# Editing an antibody against a CPCC family protein

The starting design is an antibody Fv set against a helix and nearby loops of its target, a CPCC family cysteine-rich protein from Bacilli.

Target: MKGLINIRFKCDCCGYYTLVEESDEICPVCGWQEDNVQRRYPDSTGGANYEISLNEAKKSYEKLGVFNPKYINDVRKPLPEELPENNI

Starting design: VH: EVQLVESGAEVKKPGSSVKVSCMASGGSFDDDDYSWVRQAPGQGLEWMGGIVRFFDYTNYAQKFQGRVTITADASTSTVYMELSSLRSEDTAVYYCARLAPTRHNGLVRGVMDVWGQGTTVTVSS VL: QSALTQPASLSGSPGQSITISCSGSSSFTEDDFVVSWYQQHPGKAPKLIIYDVSKRPSGVSDRLSGSKSGTTASLTISGLQAEDEADYYCSSEERSILVVFGGGTKLTVL

This is the structural model for those sequences.
């Protein structure tokens, strides 16, 4: 059924439905890499996103449109199909 | 409610520096972001730069790059703008403003929703 | 060579509607052309009146409305009153908090 259903998964940082896989994917909108440890422990660091926690990344996205200010030039706006109102 | 109170008027000589202060109250200083905007007599608004306080991330308009520095002091809830190598063309009213994030189709944009009263800086020989 | 172009002045009579334009340079695309508007009375700080193209902050009259078509934004003031006499600035920015202002429009109410 996967080939007949266009299922997207929500990025934990920006909340847009940018992910095709459930794990380890980097969100093209905000740059956050999905990390199951940081999902469960949103103040932890040292995982896939190195020095920044999920809660810090959400704040960076809220203010700058990117999970970490260091990567401000490496992201894009969400596509219409990635918006929450256009998904499941 | 957030209020921004700026320091008093300044008279400066060409070649010197000025440092204008902006004290914030009524908000979360560490979480709020700030901008500096100037207006020369009879002229329009000119954005100088801004700071995202939580990350100490600053950005400056190209015209002022190398002459402007924006800093903050959390212990006094105060943002500063320092402009060096002053010229007569730098005579203006200098406003601080809170820079608030908004979203448009997922684009994050900053707007200046709270303004200080303005600080007049006069540069004359 | 401003990135945002406004007429320098406009005038209108009480009760009329007036529209102030703000045209983005070729550096803008339609999708990233997001405009806010500021009103400034003489001797006062600017005040945010429109953000996100068309949204009004709390306390701003519904006589003021914003819109855009392509890379041209418009501020419309209906039922023009003496208090609407002011300077009006459009503003936009890049992702890296690089704000630009238009040159401003002096609105006179005759």
């Amino acid at each position: 059924m996967k080939g007949l259903i266009n299922i997207r998964f929500k990025c934990d940082c920006c909340g847009y439905y940018t992910l095709v896989e459930e794990s380890d994917e980097i969100c093209p909108v905000c740059g956050w890499q999905e990390d199951n440890v940081q999902r469960r422990y949103p103040d932890s660091t040292g995982g896939a996103n190195y020095e920044i926690s999920l809660n810090e990344a959400k704040k960076s996205y809220e203010k700058l449109g990117v999970f970490n200010p260091k990567y401000i030039n490496d992201v894009r706006k969400p596509l219409p199909e990635e918006l929450p109102e256009n998904n499941i | 409610e957030v209020q921004l109170v700026e320091s008093g008027a300044e008279v400066k000589k060409p070649g010197s520096s000025v440092k204008v202060s902006c004290m914030a109250s009524g908000g979360s200083f560490d979480d709020d972001d700030y901008s500096w905007v100037r207006q020369a007599p009879g002229q329009g608004l000119e954005w100088m730069g801004g700071i995202v306080r939580f990350f100490d991330y600053t950005n400056y308009a190209q015209k002022f790059q190398g002459r402007v520095t924006i800093t903050a002091d959390a212990s006094t809830s105060t943002v500063y703008m320092e402009l060096s190598s002053l010229r007569s063309e730098d005579t203006a009213v200098y406003y601080c403003a809170r820079l608030a994030p908004t979203r448009h189709n997922g684009l994050v944009r900053g707007v200046m929703d709270v303004w200080g009263q303005g600080t007049t800086v006069t540069v004359s020989s | 060579q401003s990135a945002l172009t406004q007429p320098a002045s406009l005038s209108g009579s009480p009760g009329q509607s007036i529209t102030i334009s703000c045209s983005g340079s070729s550096s803008f695309t339609e999708d990233d052309f997001v405009v806010s508007w500021y009103q400034q009375h003489p001797g006062k700080a600017p005040k945010l009146i429109i953000y996100d193209v068309s949204k009004r902050p709390s306390g701003v009259s519904d006589r003021l409305s914003g819109s855009k078509s392509g890379t041209t934004a418009s501020l419309t003031i209906s039922g023009l009153q003496a208090e609407d006499e002011a300077d009006y600035y459009c503003s936009s920015e890049e992702r890296s908090i690089l704000v630009v202002f238009g040159g401003g429009t002096k609105l006179t109410v005759l």

All structures and outcomes here come from computation, with nothing measured in a lab. Numbering is sequential along each chain. Antibody residues are marked heavy or light, and unmarked ones belong to the target.

On the helix, heavy D31 and D33 form salt bridges with target K59 and K63, respectively. Heavy V52, Y57 and V108 and light I97 gather around target L64, while light D31 pairs with K77 in a loop. Each variant is compared with the baseline, the best design so far.

## 1. What does heavy F55N do?

Heavy F55 rests against K59, S60 and P69.

Prediction: The variant ranks far worse, with no reliable placement on the target. A small polar amide probably cannot replace the ring's packing.

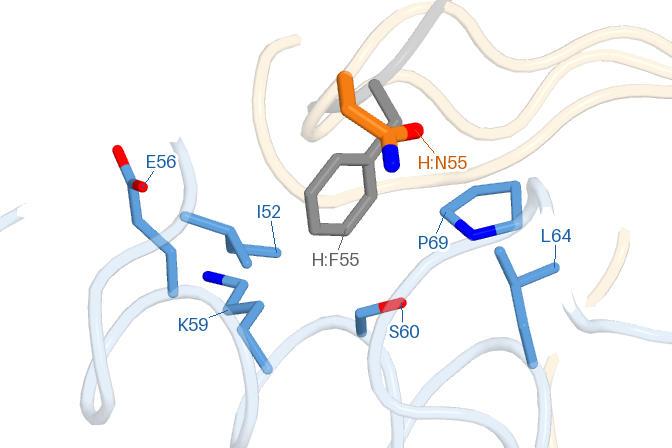
Heavy F55N near target I52, E56, K59, S60, L64 and P69, with the old side chain gray, the new orange and the target blue. In every panel, a dashed line is a polar contact in that particular model; the text goes by what most predictions agree on, which may be fewer bonds.

## 2. What about heavy F55S with light R95G?

The same ring becomes serine, while light R95 has no consistent target partner.

Prediction: The pair is very harmful, and the pose is uncertain. Losing the ring again is a plausible cause, though the glycine may contribute.

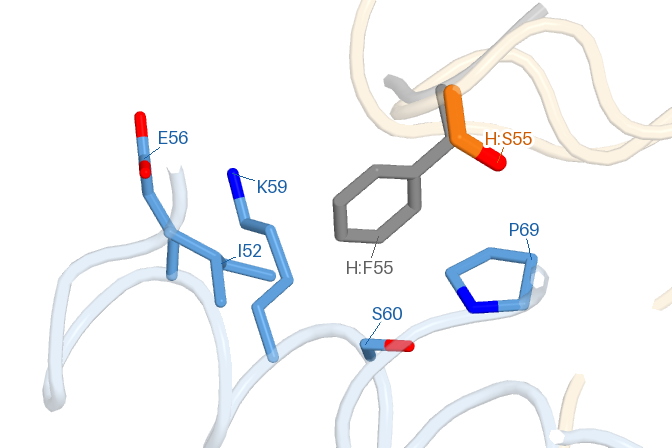
Heavy F55S near target I52, E56, K59, S60 and P69.

## 3. How do heavy N105E and G110Q fare?

Heavy N105 only grazes P78, and heavy G110 makes no lasting contact.

Prediction: This variant ranks better and becomes the baseline. Heavy E105 forms a salt bridge with K77, and heavy Q110 hydrogen-bonds to the K63 backbone. Either could explain the gain, which comes despite some lost packing on K63 and L64.

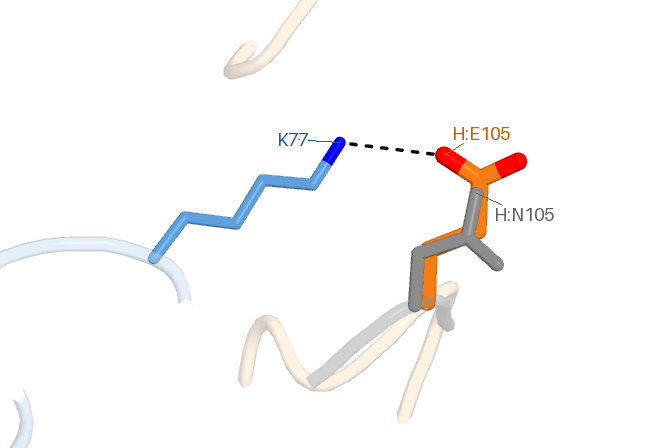
Heavy N105E beside target K77.

## 4. What follows from heavy Y57V and V108D?

Heavy Y57 lies against P69 and I72, and heavy V108 against L64 and G65.

Prediction: The edits are very harmful, leaving no dependable pose. Burying a charge beside L64 is probably costly, and the tyrosine ring is lost too.

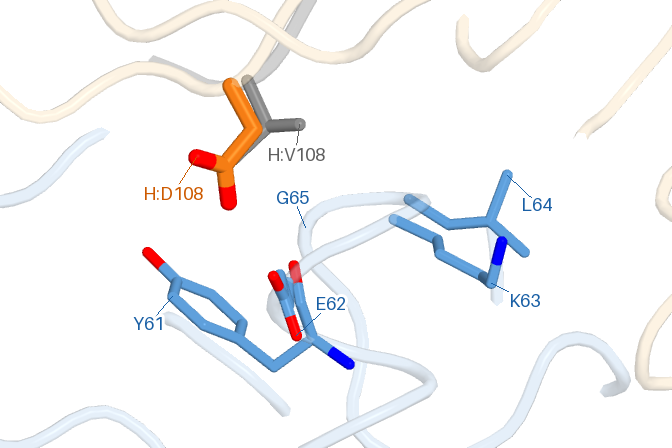
Heavy V108D, overlaid on the baseline pose, with target Y61, E62, K63, L64 and G65.

## 5. What do heavy G106A and light S96L change?

The backbone of heavy G106 hydrogen-bonds to Y61. Light S96 touches I72 and hydrogen-bonds to N73.

Prediction: The variant ranks worse. Heavy A106 meets P78 and light L96 meets L64 and I72, but those hydrogen bonds disappear. The added nonpolar contact apparently fails to repay them.

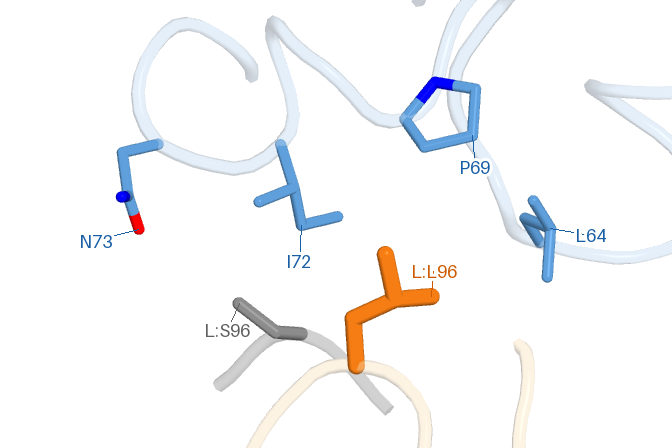
Light S96L near target L64, P69, I72 and N73.

## 6. How about heavy G106Y with light D31L?

These replace the glycine bonded to Y61 and the aspartate paired with K77.

Prediction: Computed affinity is lower. Heavy Y106 reaches Y16, P78 and L83 and hydrogen-bonds to E85, while light L31 hardly meets K77. Losing the Y61 bond and the salt bridge may outweigh the new contacts.

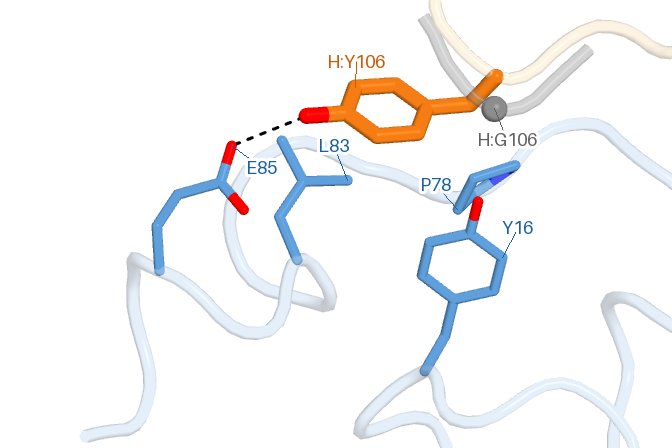
Heavy G106Y with target Y16, P78, L83 and E85.

## 7. Where do heavy R103L and Q110L rank?

Heavy R103 hydrogen-bonds to Y61, and heavy Q110 to the K63 backbone.

Prediction: They rank worse. Heavy L103 merely brushes Y16, as heavy L110 does K63 and L64. Leucine side chains cannot hydrogen-bond, which likely explains the drop.

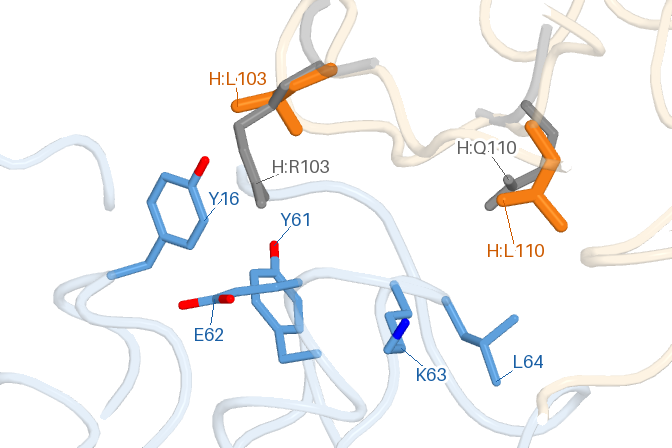
Heavy R103L and Q110L near target Y16, Y61, E62, K63 and L64.

## 8. What happens with heavy D33N and light D31N?

These aspartates form salt bridges with K63 and K77, respectively.

Prediction: Modelled affinity is much lower. Heavy N33 only skims K63 and L64, while light N31 holds K77 through packing and a backbone hydrogen bond. Asparagine is about the size of aspartate, so lost charge is the likely cause.

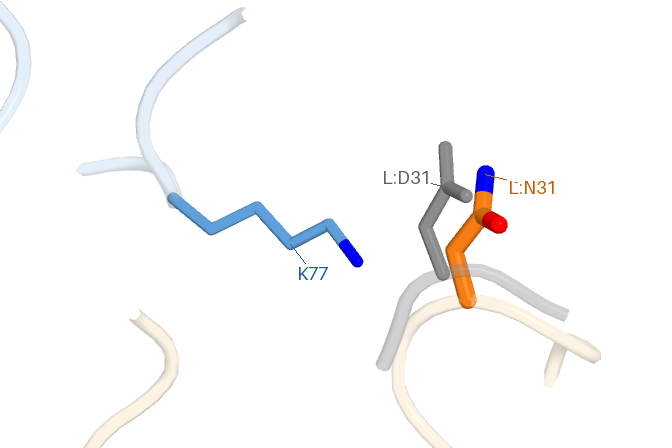
Light D31N beside target K77.

## 9. What if heavy Y57V comes with heavy V108Y?

In the baseline, heavy Y57 covers P69 and I72, and heavy V108 covers L64 and G65.

Prediction: The pair is harmful. Heavy V57 keeps only P69, and heavy Y108 shifts to Y61 and E62, suggesting poorer hydrophobic coverage. Variant 4 shares heavy Y57V and falls further, so in that setting tyrosine is better tolerated than aspartate at heavy 108.

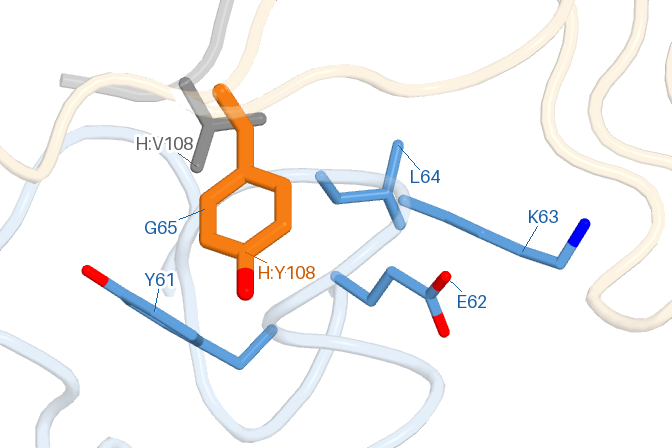
Heavy V108Y with target Y61, E62, K63, L64 and G65.

## 10. How do heavy F54V and light I97L compare?

Heavy F54 leans on K59, and light I97 on L64.

Prediction: Together they are helpful and join the baseline. Heavy V54 contacts K59, S60 and K63, while light L97 stays on L64. Heavy D33 and V52 gain packing on target K63, and heavy F55 trades K59 for I52. The smaller valine may let its loop settle closer, though neither edit is tested alone.

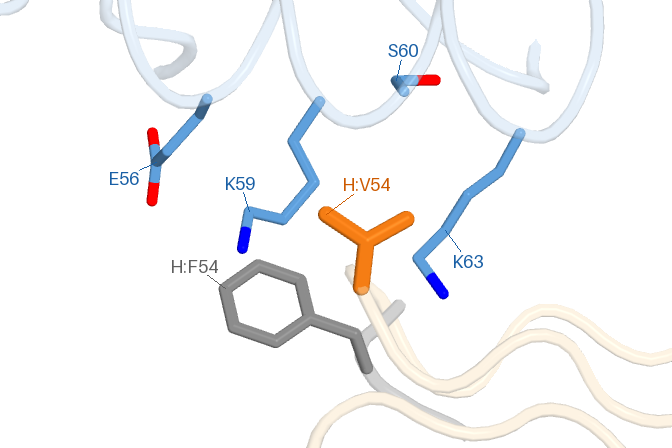
Heavy F54V near target E56, K59, S60 and K63.

## 11. What comes of heavy D31L and L107I?

Heavy D31 pairs with K59 and makes a backbone hydrogen bond to K63. Heavy L107 lies along K77.

Prediction: The variant ranks far worse. The backbone bond survives and heavy I107 still touches K77, leaving the lost K59 salt bridge as the main suspect.

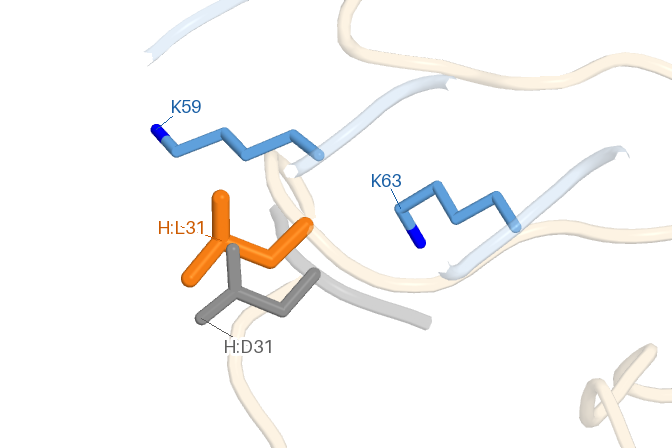
Heavy D31L beside target K59 and K63.

## 12. What about heavy E105A with light S96N?

Heavy E105 pairs with K77. Light S96 touches I72 and hydrogen-bonds to the L64 backbone.

Prediction: Expected affinity is lower. Light N96 preserves the serine's contacts, but heavy A105 scarcely reaches K77 or P78. The missing charge pair probably accounts for the decline.

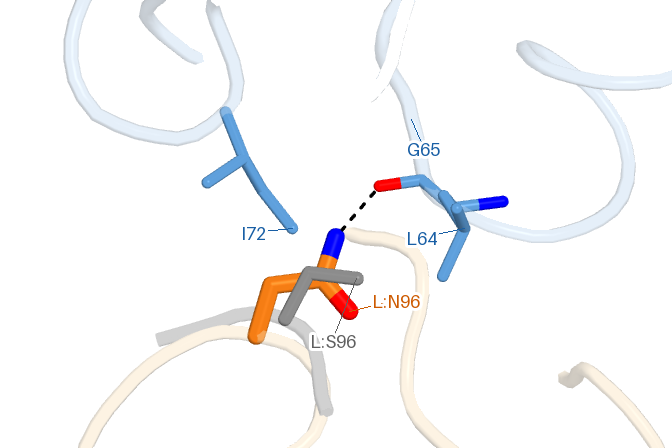
Light S96N near target L64, G65 and I72.

## 13. How do heavy D31T and light L97I fare?

Heavy D31 engages K59 and K63. Light L97, on L64, returns to its starting identity.

Prediction: The combination is very harmful. Heavy T31 retains the backbone bond to K63 and light I97 still meets L64, but the K59 salt bridge goes. That again points to charge, though the reversion may share the blame.

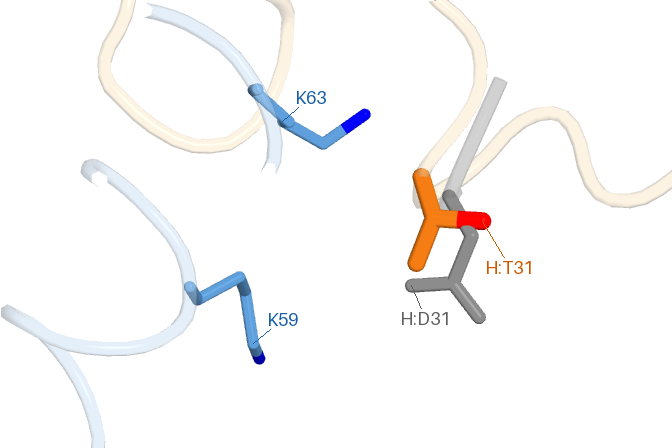
Heavy D31T beside target K59 and K63.

## 14. What do heavy D31S and Y57P do?

The same aspartate changes along with heavy Y57, which now spans L64, P69 and I72.

Prediction: The variant ranks far worse and cannot be placed reliably. Besides the loss of acid and ring, proline may distort the backbone.

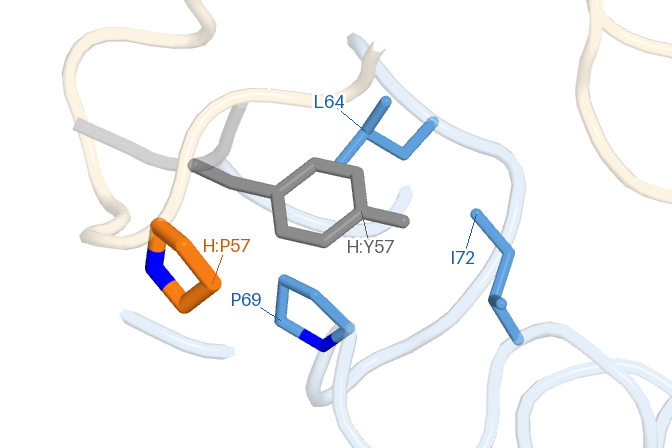
Heavy Y57P, overlaid on the baseline pose, with target L64, P69 and I72.

## 15. What does heavy Y57H do alone?

Histidine replaces the tyrosine lying across L64, P69 and I72.

Prediction: The edit is harmful. Heavy H57 touches only P69, suggesting that a smaller, more polar ring covers this hydrophobic patch less well.

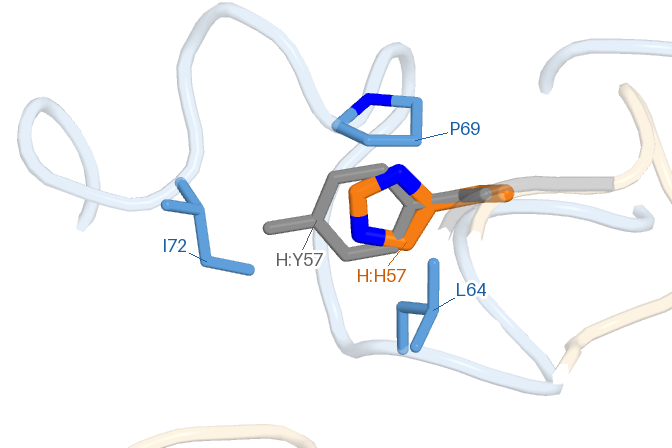
Heavy Y57H near target L64, P69 and I72.

## 16. Where does light E93N rank?

Light E93 has no persistent contact with the target.

Prediction: It ranks better and becomes the baseline. Light N93 has no steady partner either, while heavy Y57 loses I72 and light R95 loses a hydrogen bond to N73. The contacts do not explain the gain.

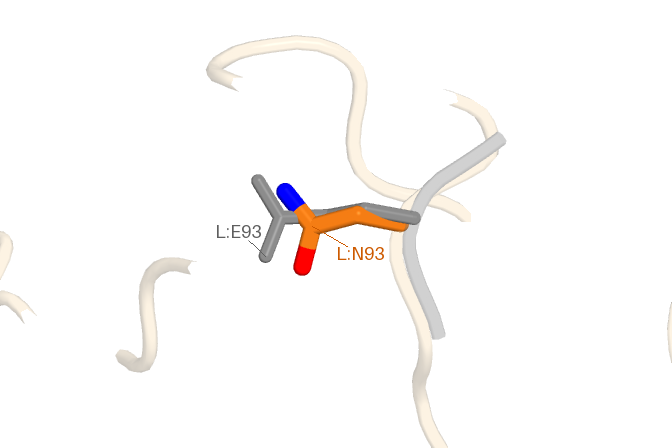
Light E93N, with no target residue close enough to draw.

## 17. What is the effect of heavy L99A?

Heavy L99 makes no regular contact with the target.

Prediction: Computed affinity is much lower. Heavy A99 also lacks a target partner, but heavy V54 loses S60, heavy F55 loses I52, and heavy Q110 loses its bond to K63. The leucine may support the binding loops from within.

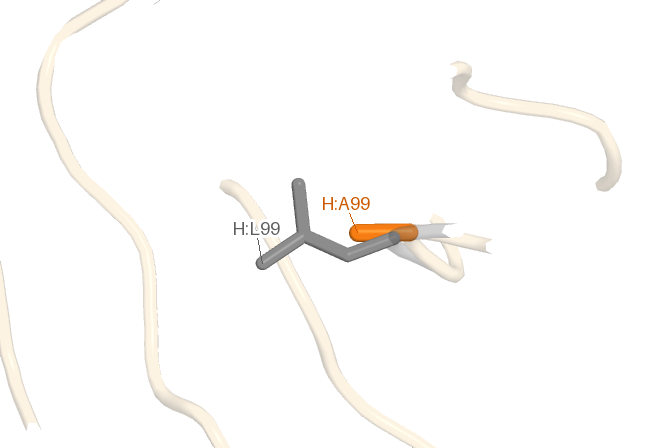
Heavy L99A, with no target residue near enough to show.

## What this target wants from a binder

The best design is variant 16, which carries heavy F54V, N105E and G110Q with light E93N and I97L. It ranks far better than the start, and its interface is predicted with confidence.

Final design: VH: EVQLVESGAEVKKPGSSVKVSCMASGGSFDDDDYSWVRQAPGQGLEWMGGIVRVFDYTNYAQKFQGRVTITADASTSTVYMELSSLRSEDTAVYYCARLAPTRHEGLVRQVMDVWGQGTTVTVSS VL: QSALTQPASLSGSPGQSITISCSGSSSFTEDDFVVSWYQQHPGKAPKLIIYDVSKRPSGVSDRLSGSKSGTTASLTISGLQAEDEADYYCSSNERSLLVVFGGGTKLTVL

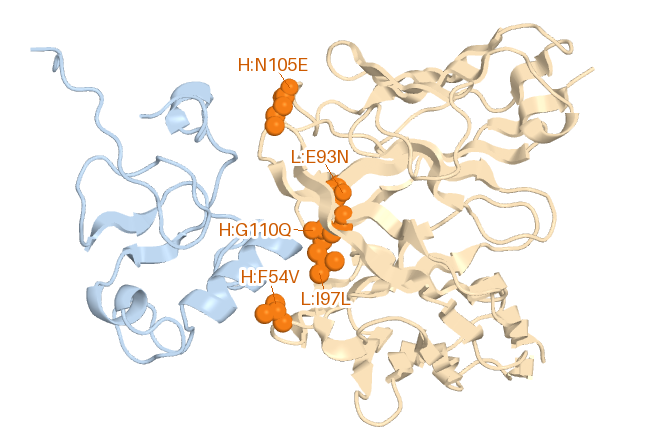
The final complex, with the target pale blue, the binder pale orange and side chains changed from the start as orange spheres.

The predictions favor acids facing the target's lysines: heavy D33 at K63, and heavy E105 and light D31 at K77. They also favor heavy D31, since every variant replacing it ranks far worse. These acids are only ever edited alongside another residue, however, and in the final model heavy D31 and light D31 make backbone hydrogen bonds without their earlier salt bridges.

Across the helix and nearby loops, the favored packing comes from aromatic rings at heavy 55 and 57, compact valines at heavy 52, 54 and 108, and leucine at light 97. Heavy Q110 and light S96 add polar side chains that bond to the target backbone. Away from direct contact, the predictions prefer heavy L99 and light N93.

They disfavor neutralizing the interface acids, shrinking the rings at heavy 55 and 57, trimming heavy L99 or placing an acid at heavy 108. Variants that enlarge heavy G106 or trade hydrogen bonds for nonpolar bulk also rank worse.